The target was a GTP-binding protein from Robiginitomaculum sp.

Target sequence: MSHVQHELVQKFPEKKEQIHNLKMNDSHFARLFDEYHELNRRVHRIESRGTDRSDETMEDIKKQRIILLDELINILEK

Starting nanobody binder, numbered sequentially along the chain: QVKLEESGGGLVQAGRSLRLSCAASEHFYSFRAMGWFRQAPGKERESVAVIWFATDDTSYADSVKGRFTISRDNAKKTLYLQMNSLKPEDTAVYYCAAELIRSPGVLSWGQGTQVTVSS

Modelled complex:
Amino acid sequence: MSHVQHELVQKFPEKKEQIHNLKMNDSHFARLFDEYHELNRRVHRIESRGTDRSDETMEDIKKQRIILLDELINILEK
Amino acid sequence: QVKLEESGGGLVQAGRSLRLSCAASEHFYSFRAMGWFRQAPGKERESVAVIWFATDDTSYADSVKGRFTISRDNAKKTLYLQMNSLKPEDTAVYYCAAELIRSPGVLSWGQGTQVTVSS
């Protein structure tokens, strides 16, 4: 049950149906959604264990997550 | 505008190695993916190797699998392609490409670097 609070549906519960529809019907949104959630899992693993298998630093992962989230929000607010 | 600059190409004997570099004008956290593509004369451009930054997944064309390795240095904003056991059929112009997270479906391309493998 870790990391659930960072899930897109948890951030925007009022948009739950829109998020599910986009996941099913928009391949670009679906891929961004999956990538955003993978970055959340990576941040959680690093914070829990202190290392990630990637050469990428924690700061770079968090910056990429912000950019992915901004793009997801951009789609949702159209 | 993303700028990509390839280097490291040249003429090399079959069985030998080359390492290509691609310097990017943006930090890699701005990209969804980067990759290497190649185009031989009279042929369509084809994917050689791709890395997706969120998942750290990589993909290779079957013809290069086990011989070529994609890698990166985030601090230098540089993507690499290590090409071992080169064959004459690897002869092509090699291109670096990148997709920004903020510009989905739009690839930025470098100018290309020629790799020629002689037998």
């Amino acid at each position: 049950m870790s990391h659930v609070q960072h899930e897109l549906v948890q951030k925007f519960p009022e948009k739950k149906e829109q998020i599910h529809n986009l996941k099913m019907n928009d391949s670009h949104f679906a891929r961004l959604f999956d990538e955003y959630h993978e970055l959340n899992r990576r941040v959680h693993r690093i914070e829990s264990r202190g290392t990630d298998r990637s050469d990428e630093t924690m700061e770079d992962i968090k910056k990429q997550r912000i950019i992915l989230l901004d793009e997801l929000i951009n789609i949702l607010e159209k | 505008q993303v700028k990509l600059e390839e280097s490291g190409g040249g003429l090399v004997q079959a069985g030998r190695s080359l390492r290509l570099s691609c310097a990017a004008s943006e930090h890699f956290y701005s990209f969804r993916a980067m990759g290497w593509f190649r185009q031989a004369p009279g042929k369509e451009r084809e994917s050689v190797a791709v890395i997706w930054f969120a998942t750290d997944d990589t993909s290779y064309a079957d013809s290069v699998k086990g011989r070529f390795t994609i890698s990166r240095d985030n601090a230098k904003k540089t993507l690499y392609l290590q090409m071992n056991s080169l064959k004459p059929e690897d002869t092509a112009v090699y291109y670096c490409a990148a997709e920004l997270i903020r510009s989905p479906g739009v690839l930025s391309w470098g100018q290309g670097t020629q790799v020629t493998v002689s037998s």

All structures and binding effects described here came from computation rather than measurement.

It would seem that T55Y+I101L+P104V left predicted affinity lower than that of the starting baseline. In the binder, Thr55 of CDR2 had rested against target Glu38, while in CDR3 Ile101 had met target Gln64, Ile67 and Leu68, and Pro104 target His28. The candidate could not be placed reliably on the target, so no single mutation could be blamed, and none was kept.

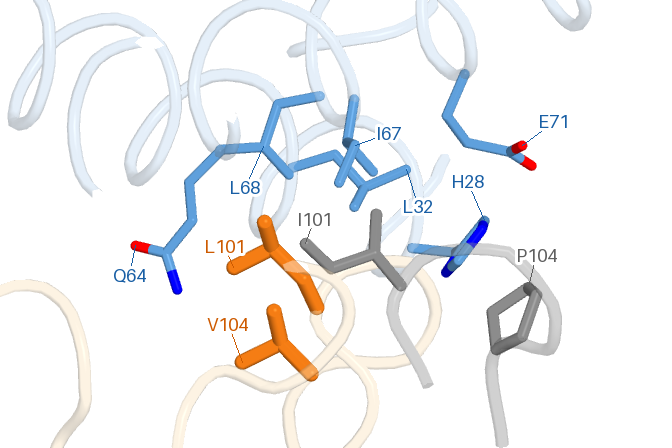
I101L and P104V are shown near target His28, Gln64, Ile67 and Leu68, with old side chains gray, new ones orange and target residues blue. Dashes in these pictures mark polar contacts in a single prediction; a bond that most other predictions lack is treated as absent in the text.

Owing to F31W, the modelled complex weakened, and the baseline was retained. Binder Phe31 in CDR1 had hydrogen-bonded to target Gln64 through its backbone, but the candidate had no dependable binding geometry. Tryptophan offers the same backbone groups, so its larger ring may have disturbed the shape of the loop.

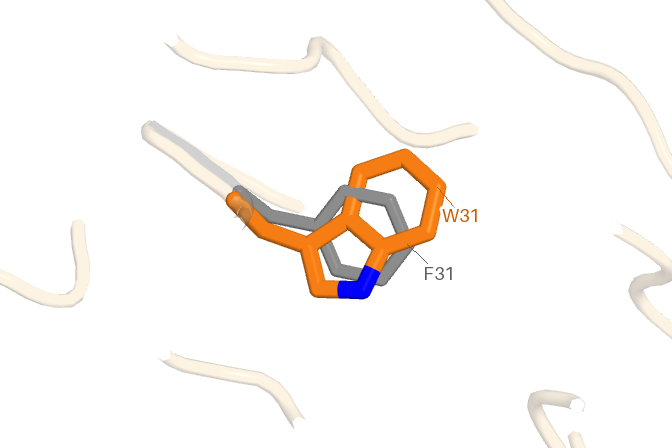
F31W is shown, with no target residue near enough to be drawn.

For S30D, predicted binding persisted essentially unchanged relative to the baseline. Both serine and aspartate at this CDR1 position only grazed target Ile67, whose hydrocarbon side chain has little to offer a small polar or charged group. The mutation was not adopted.

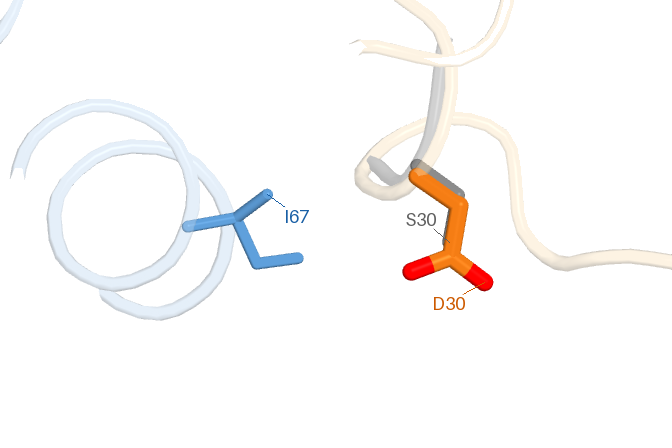
S30D is shown beside target Ile67.

With A54I+R102H, affinity for the target was expected to decrease. Binder Ala54 in CDR2 had nestled against target Glu35 and Leu39, its backbone hydrogen-bonded to target Arg42. Binder Arg102 in CDR3 had lain against target Ile67 and formed a salt bridge with Asp70. No reliable arrangement emerged for the candidate, which was dropped. Crowding by the branched isoleucine was a possible cause, though neither mutation was tested alone.

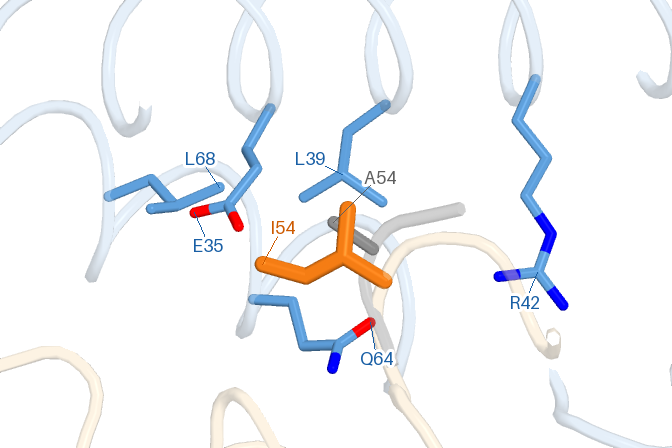
A54I is shown among target Glu35, Leu39 and Arg42.

Due to F28S+Y29K+I101Y, the predicted interaction was severely undermined. In the binder's CDR1, Phe28 had only brushed target Gln64, whereas Tyr29 had stretched along target Asp60, Lys63, Gln64 and Ile67. Lysine may have been repelled by target Lys63, and tyrosine may have been too bulky to replace binder Ile101. The candidate's placement was too uncertain to confirm either idea, and it was discarded.

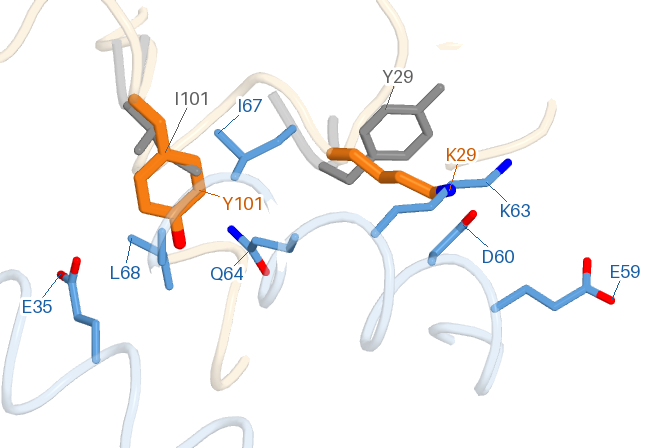
I101Y and Y29K are overlaid on the baseline pose near target Asp60, Lys63, Gln64, Ile67 and Leu68.

It would seem that Y29E+F53Y+I101G left computed affinity far lower, so the baseline stood. Binder Phe53 in CDR2 had made a backbone hydrogen bond to target Arg42, and no new contacts could be assigned with confidence. Removing both the Tyr29 ring and the Ile101 side chain plausibly stripped away much of the binder surface covering the target helix around Gln64 and Ile67.

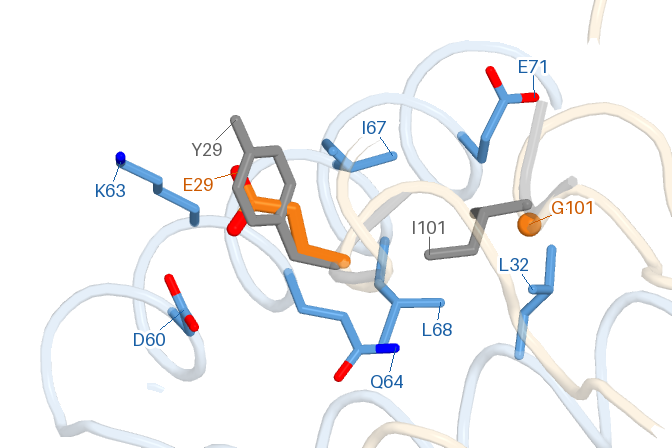
I101G and Y29E are overlaid on the baseline pose near target Asp60, Gln64, Ile67 and Leu68.

Owing to A54P+R102G, the modelled complex weakened greatly, and the candidate was rejected without a well-defined pose. Proline may have distorted the binder backbone where Ala54 had bonded to target Arg42. Glycine, for its part, had no side chain to replace the arginine's contacts with target Ile67 and Asp70.

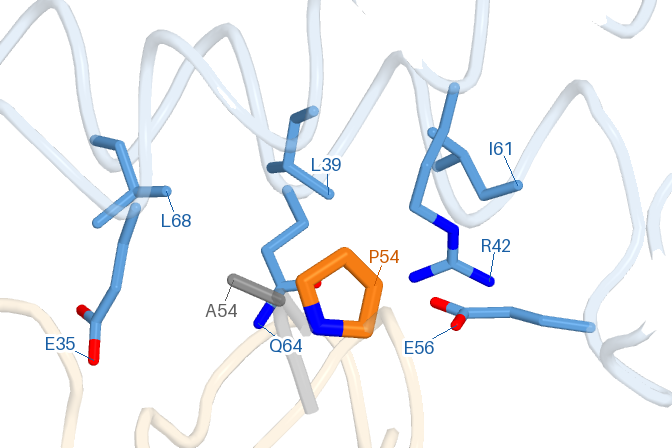
A54P is overlaid on the baseline pose near target Glu35, Leu39 and Arg42.

For A54M+R102K, predicted binding deteriorated sharply relative to the baseline, which was kept. Lysine preserved the positive charge that had paired with target Asp70, yet no convincing complex resulted. Methionine may have overfilled the space beside target Glu35 and Leu39, although every mutation of binder Ala54 had been accompanied by one of Arg102.

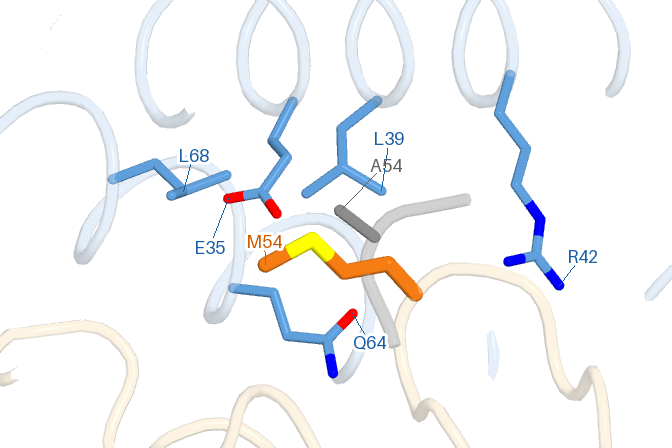
A54M is shown among target Glu35, Leu39 and Arg42.

With S30M+P104T, affinity was expected to increase, and this candidate became the baseline. Binder Met30 settled against target Ile67, which serine had hardly reached, while Thr104 maintained proline's contact with target His28. Elsewhere, the binder's framework Arg72 no longer sat near the like-charged target Arg42, and binder Arg102 lost its packing against target Ile67. The new hydrophobic contact offered a plausible explanation, but the two mutations were not separated.

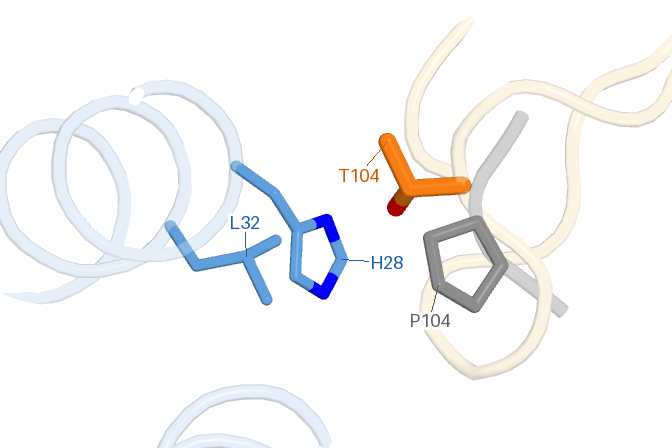
P104T is shown beside target His28 and Leu32.

After F31H, the predicted interaction was largely undisturbed, and the baseline kept phenylalanine. Binder His31 preserved the backbone hydrogen bond to target Gln64, although packing was lost between binder Tyr29 and target Asp60 and between binder Ile101 and target Gln64. Taken with the tryptophan result, this suggested that the position tolerated a ring no larger than phenylalanine's.

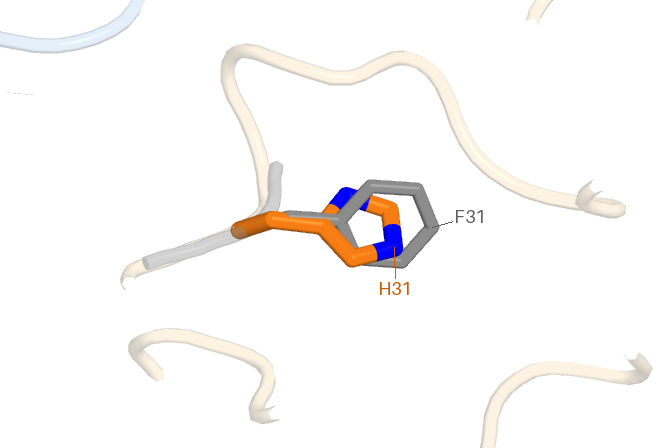
F31H is shown, with no target residue close enough to appear.

It would seem that Y29I+F53L+R102S left predicted affinity much lower, and the mutations were set aside. Binder Arg102 had only skimmed target Asp70, Glu71 and Asn74 in this baseline. Loss of the aromatic rings at binder positions 29 and 53, the former lying along the target helix, was therefore perhaps the greater cost, but no trustworthy pose was available to check this.

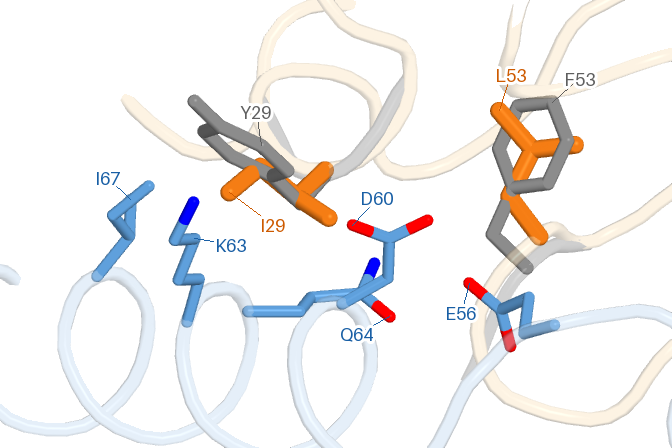
Y29I and F53L are overlaid on the baseline pose near target Glu56, Asp60, Lys63 and Gln64.

Owing to F53Y+R102N, the modelled complex weakened markedly, and neither mutation was kept. Binder Tyr53 retained the backbone bond to target Arg42, hydrogen-bonded to target Glu56 and leaned on Glu56 and Gln64, while binder Asn102 scarcely reached target Glu71. Binder Tyr29 also gained a backbone bond to target Gln64. However, binder Met30 lost its packing against target Ile67, binder Asn74 lost a hydrogen bond to target Asp60, and binder Arg72 again approached target Arg42. These costs may have outweighed the attractive new contacts.

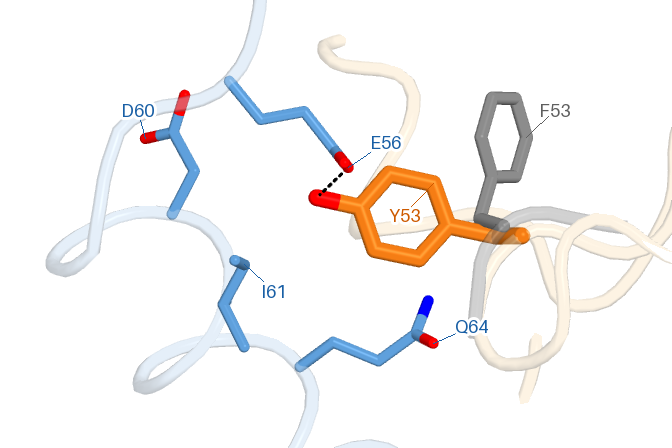
F53Y is shown among target Glu56, Asp60, Ile61 and Gln64.

For I101G, computed binding deteriorated relative to the baseline, and isoleucine was retained. Binder Ile101 had fitted against target Gln64, Ile67, Leu68 and Glu71, a patch with which glycine made only glancing contact. The binder's Met30 packing and Asn74 hydrogen bond also disappeared. New contacts from binder Thr55 to target Glu35 and from binder Thr104 to target Glu71, the latter including a hydrogen bond, apparently could not compensate. This isolated mutation suggested that the patch needed nonpolar bulk to cover it.

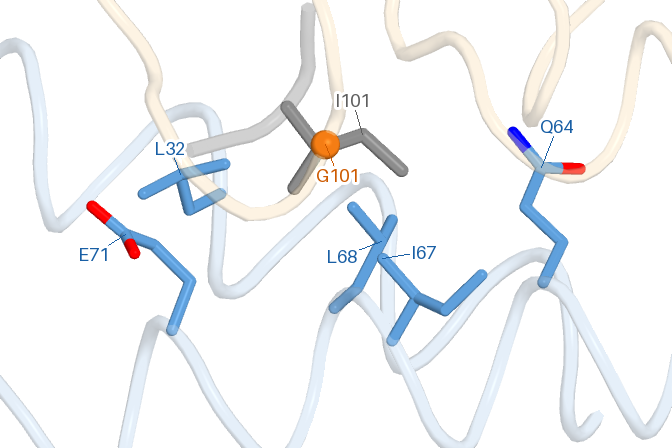
I101G is shown among target Gln64, Ile67, Leu68 and Glu71.

With Y29R+F31I, affinity was expected to decrease steeply, so the baseline remained. The candidate could not be positioned with confidence. Flexible, charged arginine may have been a poor substitute for the flat ring beside target Lys63, and β-branched isoleucine may have strained the binder backbone that had bonded to target Gln64.

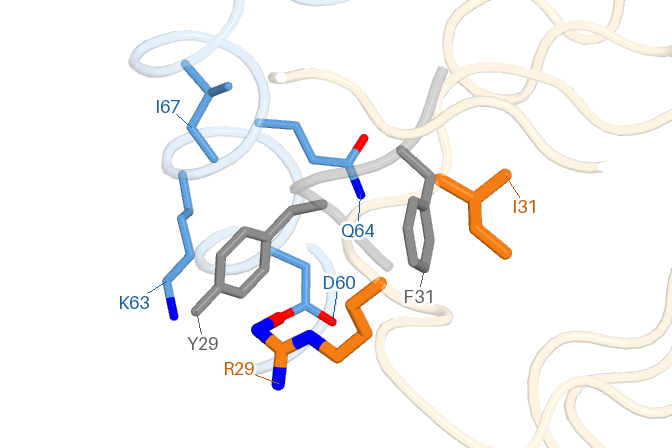
Y29R and F31I are shown near target Asp60, Lys63, Gln64 and Ile67.

Due to Y29P+F31V+F53E, the predicted interaction was heavily undermined, and the candidate was dropped. The mutations removed the binder's Tyr29 ring and altered residues whose backbones had bonded to target Gln64 and Arg42. Proline could have reshaped CDR1, and glutamate could have been repelled by target Glu56, but the complex was too poorly defined to tell.

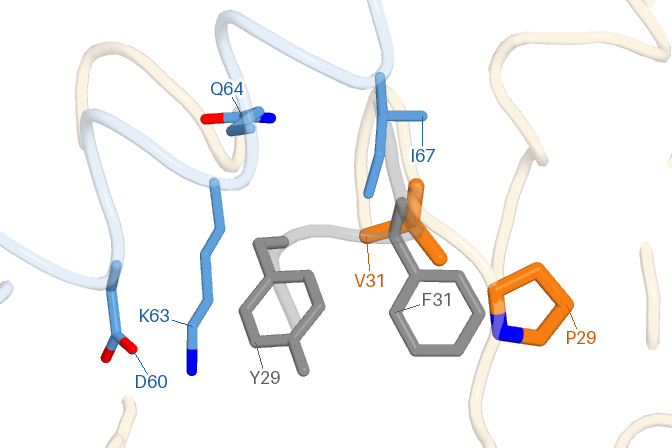
Y29P and F31V are overlaid on the baseline pose near target Asp60, Lys63, Gln64 and Ile67.

It would seem that F53V+I101L left modelled affinity far lower, and the baseline was unchanged. Binder Val53 lacked the backbone bond to target Arg42 and merely brushed Gln64, while binder Leu101 still met target Gln64, Ile67 and Leu68 but not Glu71. Binder Tyr29, Met30 and Ala54 lost packing against target Gln64, Ile67 and Glu35, respectively. This widespread loosening probably outweighed the gains, which included a salt bridge from binder Glu99 to target Arg31.

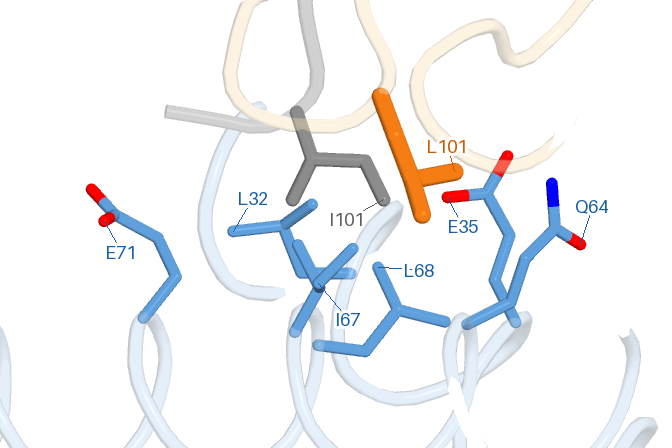
I101L is shown among target Gln64, Ile67, Leu68 and Glu71.

Owing to T55F, the modelled complex strengthened, and the mutation entered the baseline. Threonine had packed only against target Glu38, whereas binder Phe55 spread across target Asp34, Glu35 and Glu38. Packing against target Glu71 also passed from binder Ile101 to Arg102. The ring probably helped by covering the carbon portions of the acidic side chains, since even a charged helix face can offer a surface for packing.

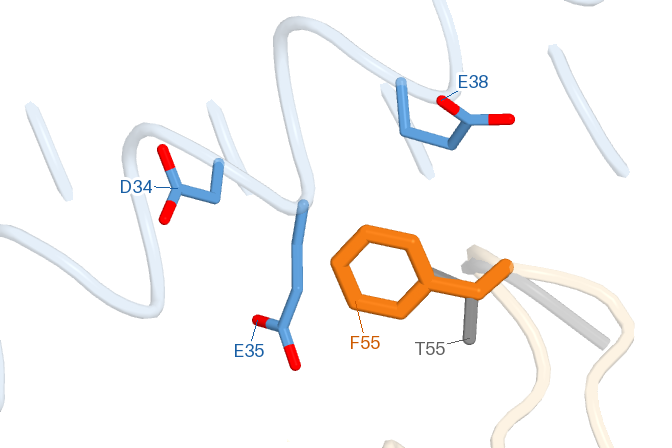
T55F is shown beside target Asp34, Glu35 and Glu38.

For D57E+R102H+T104P, predicted binding improved relative to the baseline, and all three mutations were kept. Binder Arg102 had by then formed a salt bridge with target Glu71; His102 hydrogen-bonded to that residue instead and lay against target Ile67, Asp70 and Glu71. The restored binder Pro104 still met target His28, and CDR2 position 57 made no persistent contact before or after. Binder Ile101 regained target Glu71, while binder Tyr29 lost packing against target Asp60 and Ile67, as did binder Arg32 against target Arg31. Histidine's broader contact may have contributed, but it was not isolated, and R102H had earlier fared poorly alongside A54I.

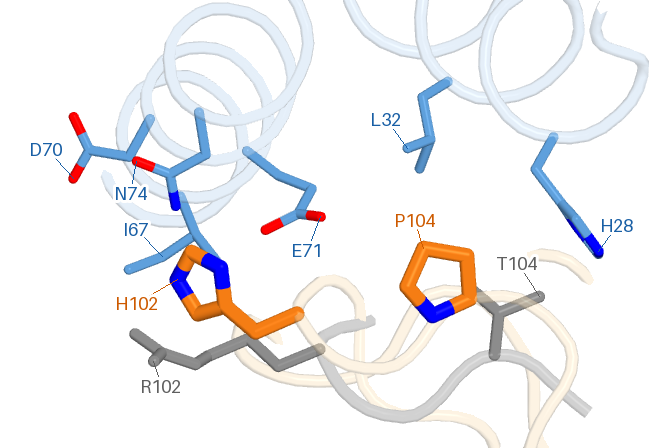
R102H and T104P are shown near target His28, Ile67, Asp70 and Glu71.

The best design overall thus carried S30M+T55F+D57E+R102H. It was predicted to bind far better than the starting nanobody, through a confidently modelled interface.

Final sequence: QVKLEESGGGLVQAGRSLRLSCAASEHFYMFRAMGWFRQAPGKERESVAVIWFAFDETSYADSVKGRFTISRDNAKKTLYLQMNSLKPEDTAVYYCAAELIHSPGVLSWGQGTQVTVSS

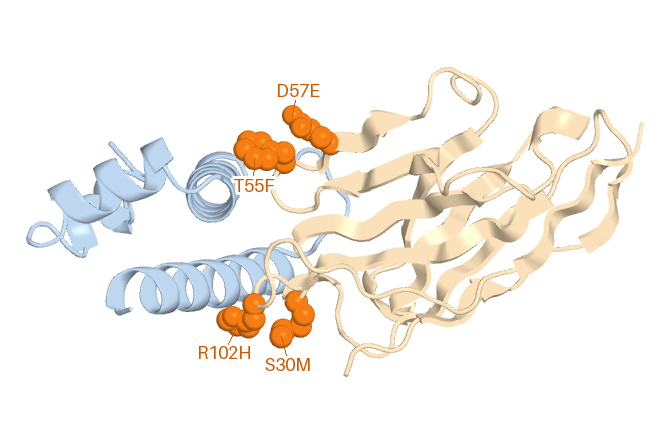
The whole final complex is shown with the target pale blue, the binder pale orange and side chains that differ from the start as orange spheres.

The predictions favored a binder that covered the target's helices with aromatic and nonpolar side chains. Along target Lys63 to Glu71, this meant the binder's aromatic Tyr29, long nonpolar Met30, branched Ile101 and a His102 able both to pack and to hydrogen-bond. Along target Asp34 to Arg42, it meant a small Ala54 and an aromatic Phe55 on the binder, with binder Arg32 paired to target Glu35. Binder Phe31 supplied a backbone bond to target Gln64, as did binder Phe53 and Ala54 to target Arg42. Binder Arg72 formed a salt bridge with target Glu56, and either proline or threonine at binder position 104 met target His28.

Single mutations gave the firmest evidence, favoring binder Phe55 and Ile101 and disfavoring tryptophan at position 31. The predictions also argued against replacing binder Tyr29 or Phe53 or enlarging Ala54, although those mutations were tested only in combinations.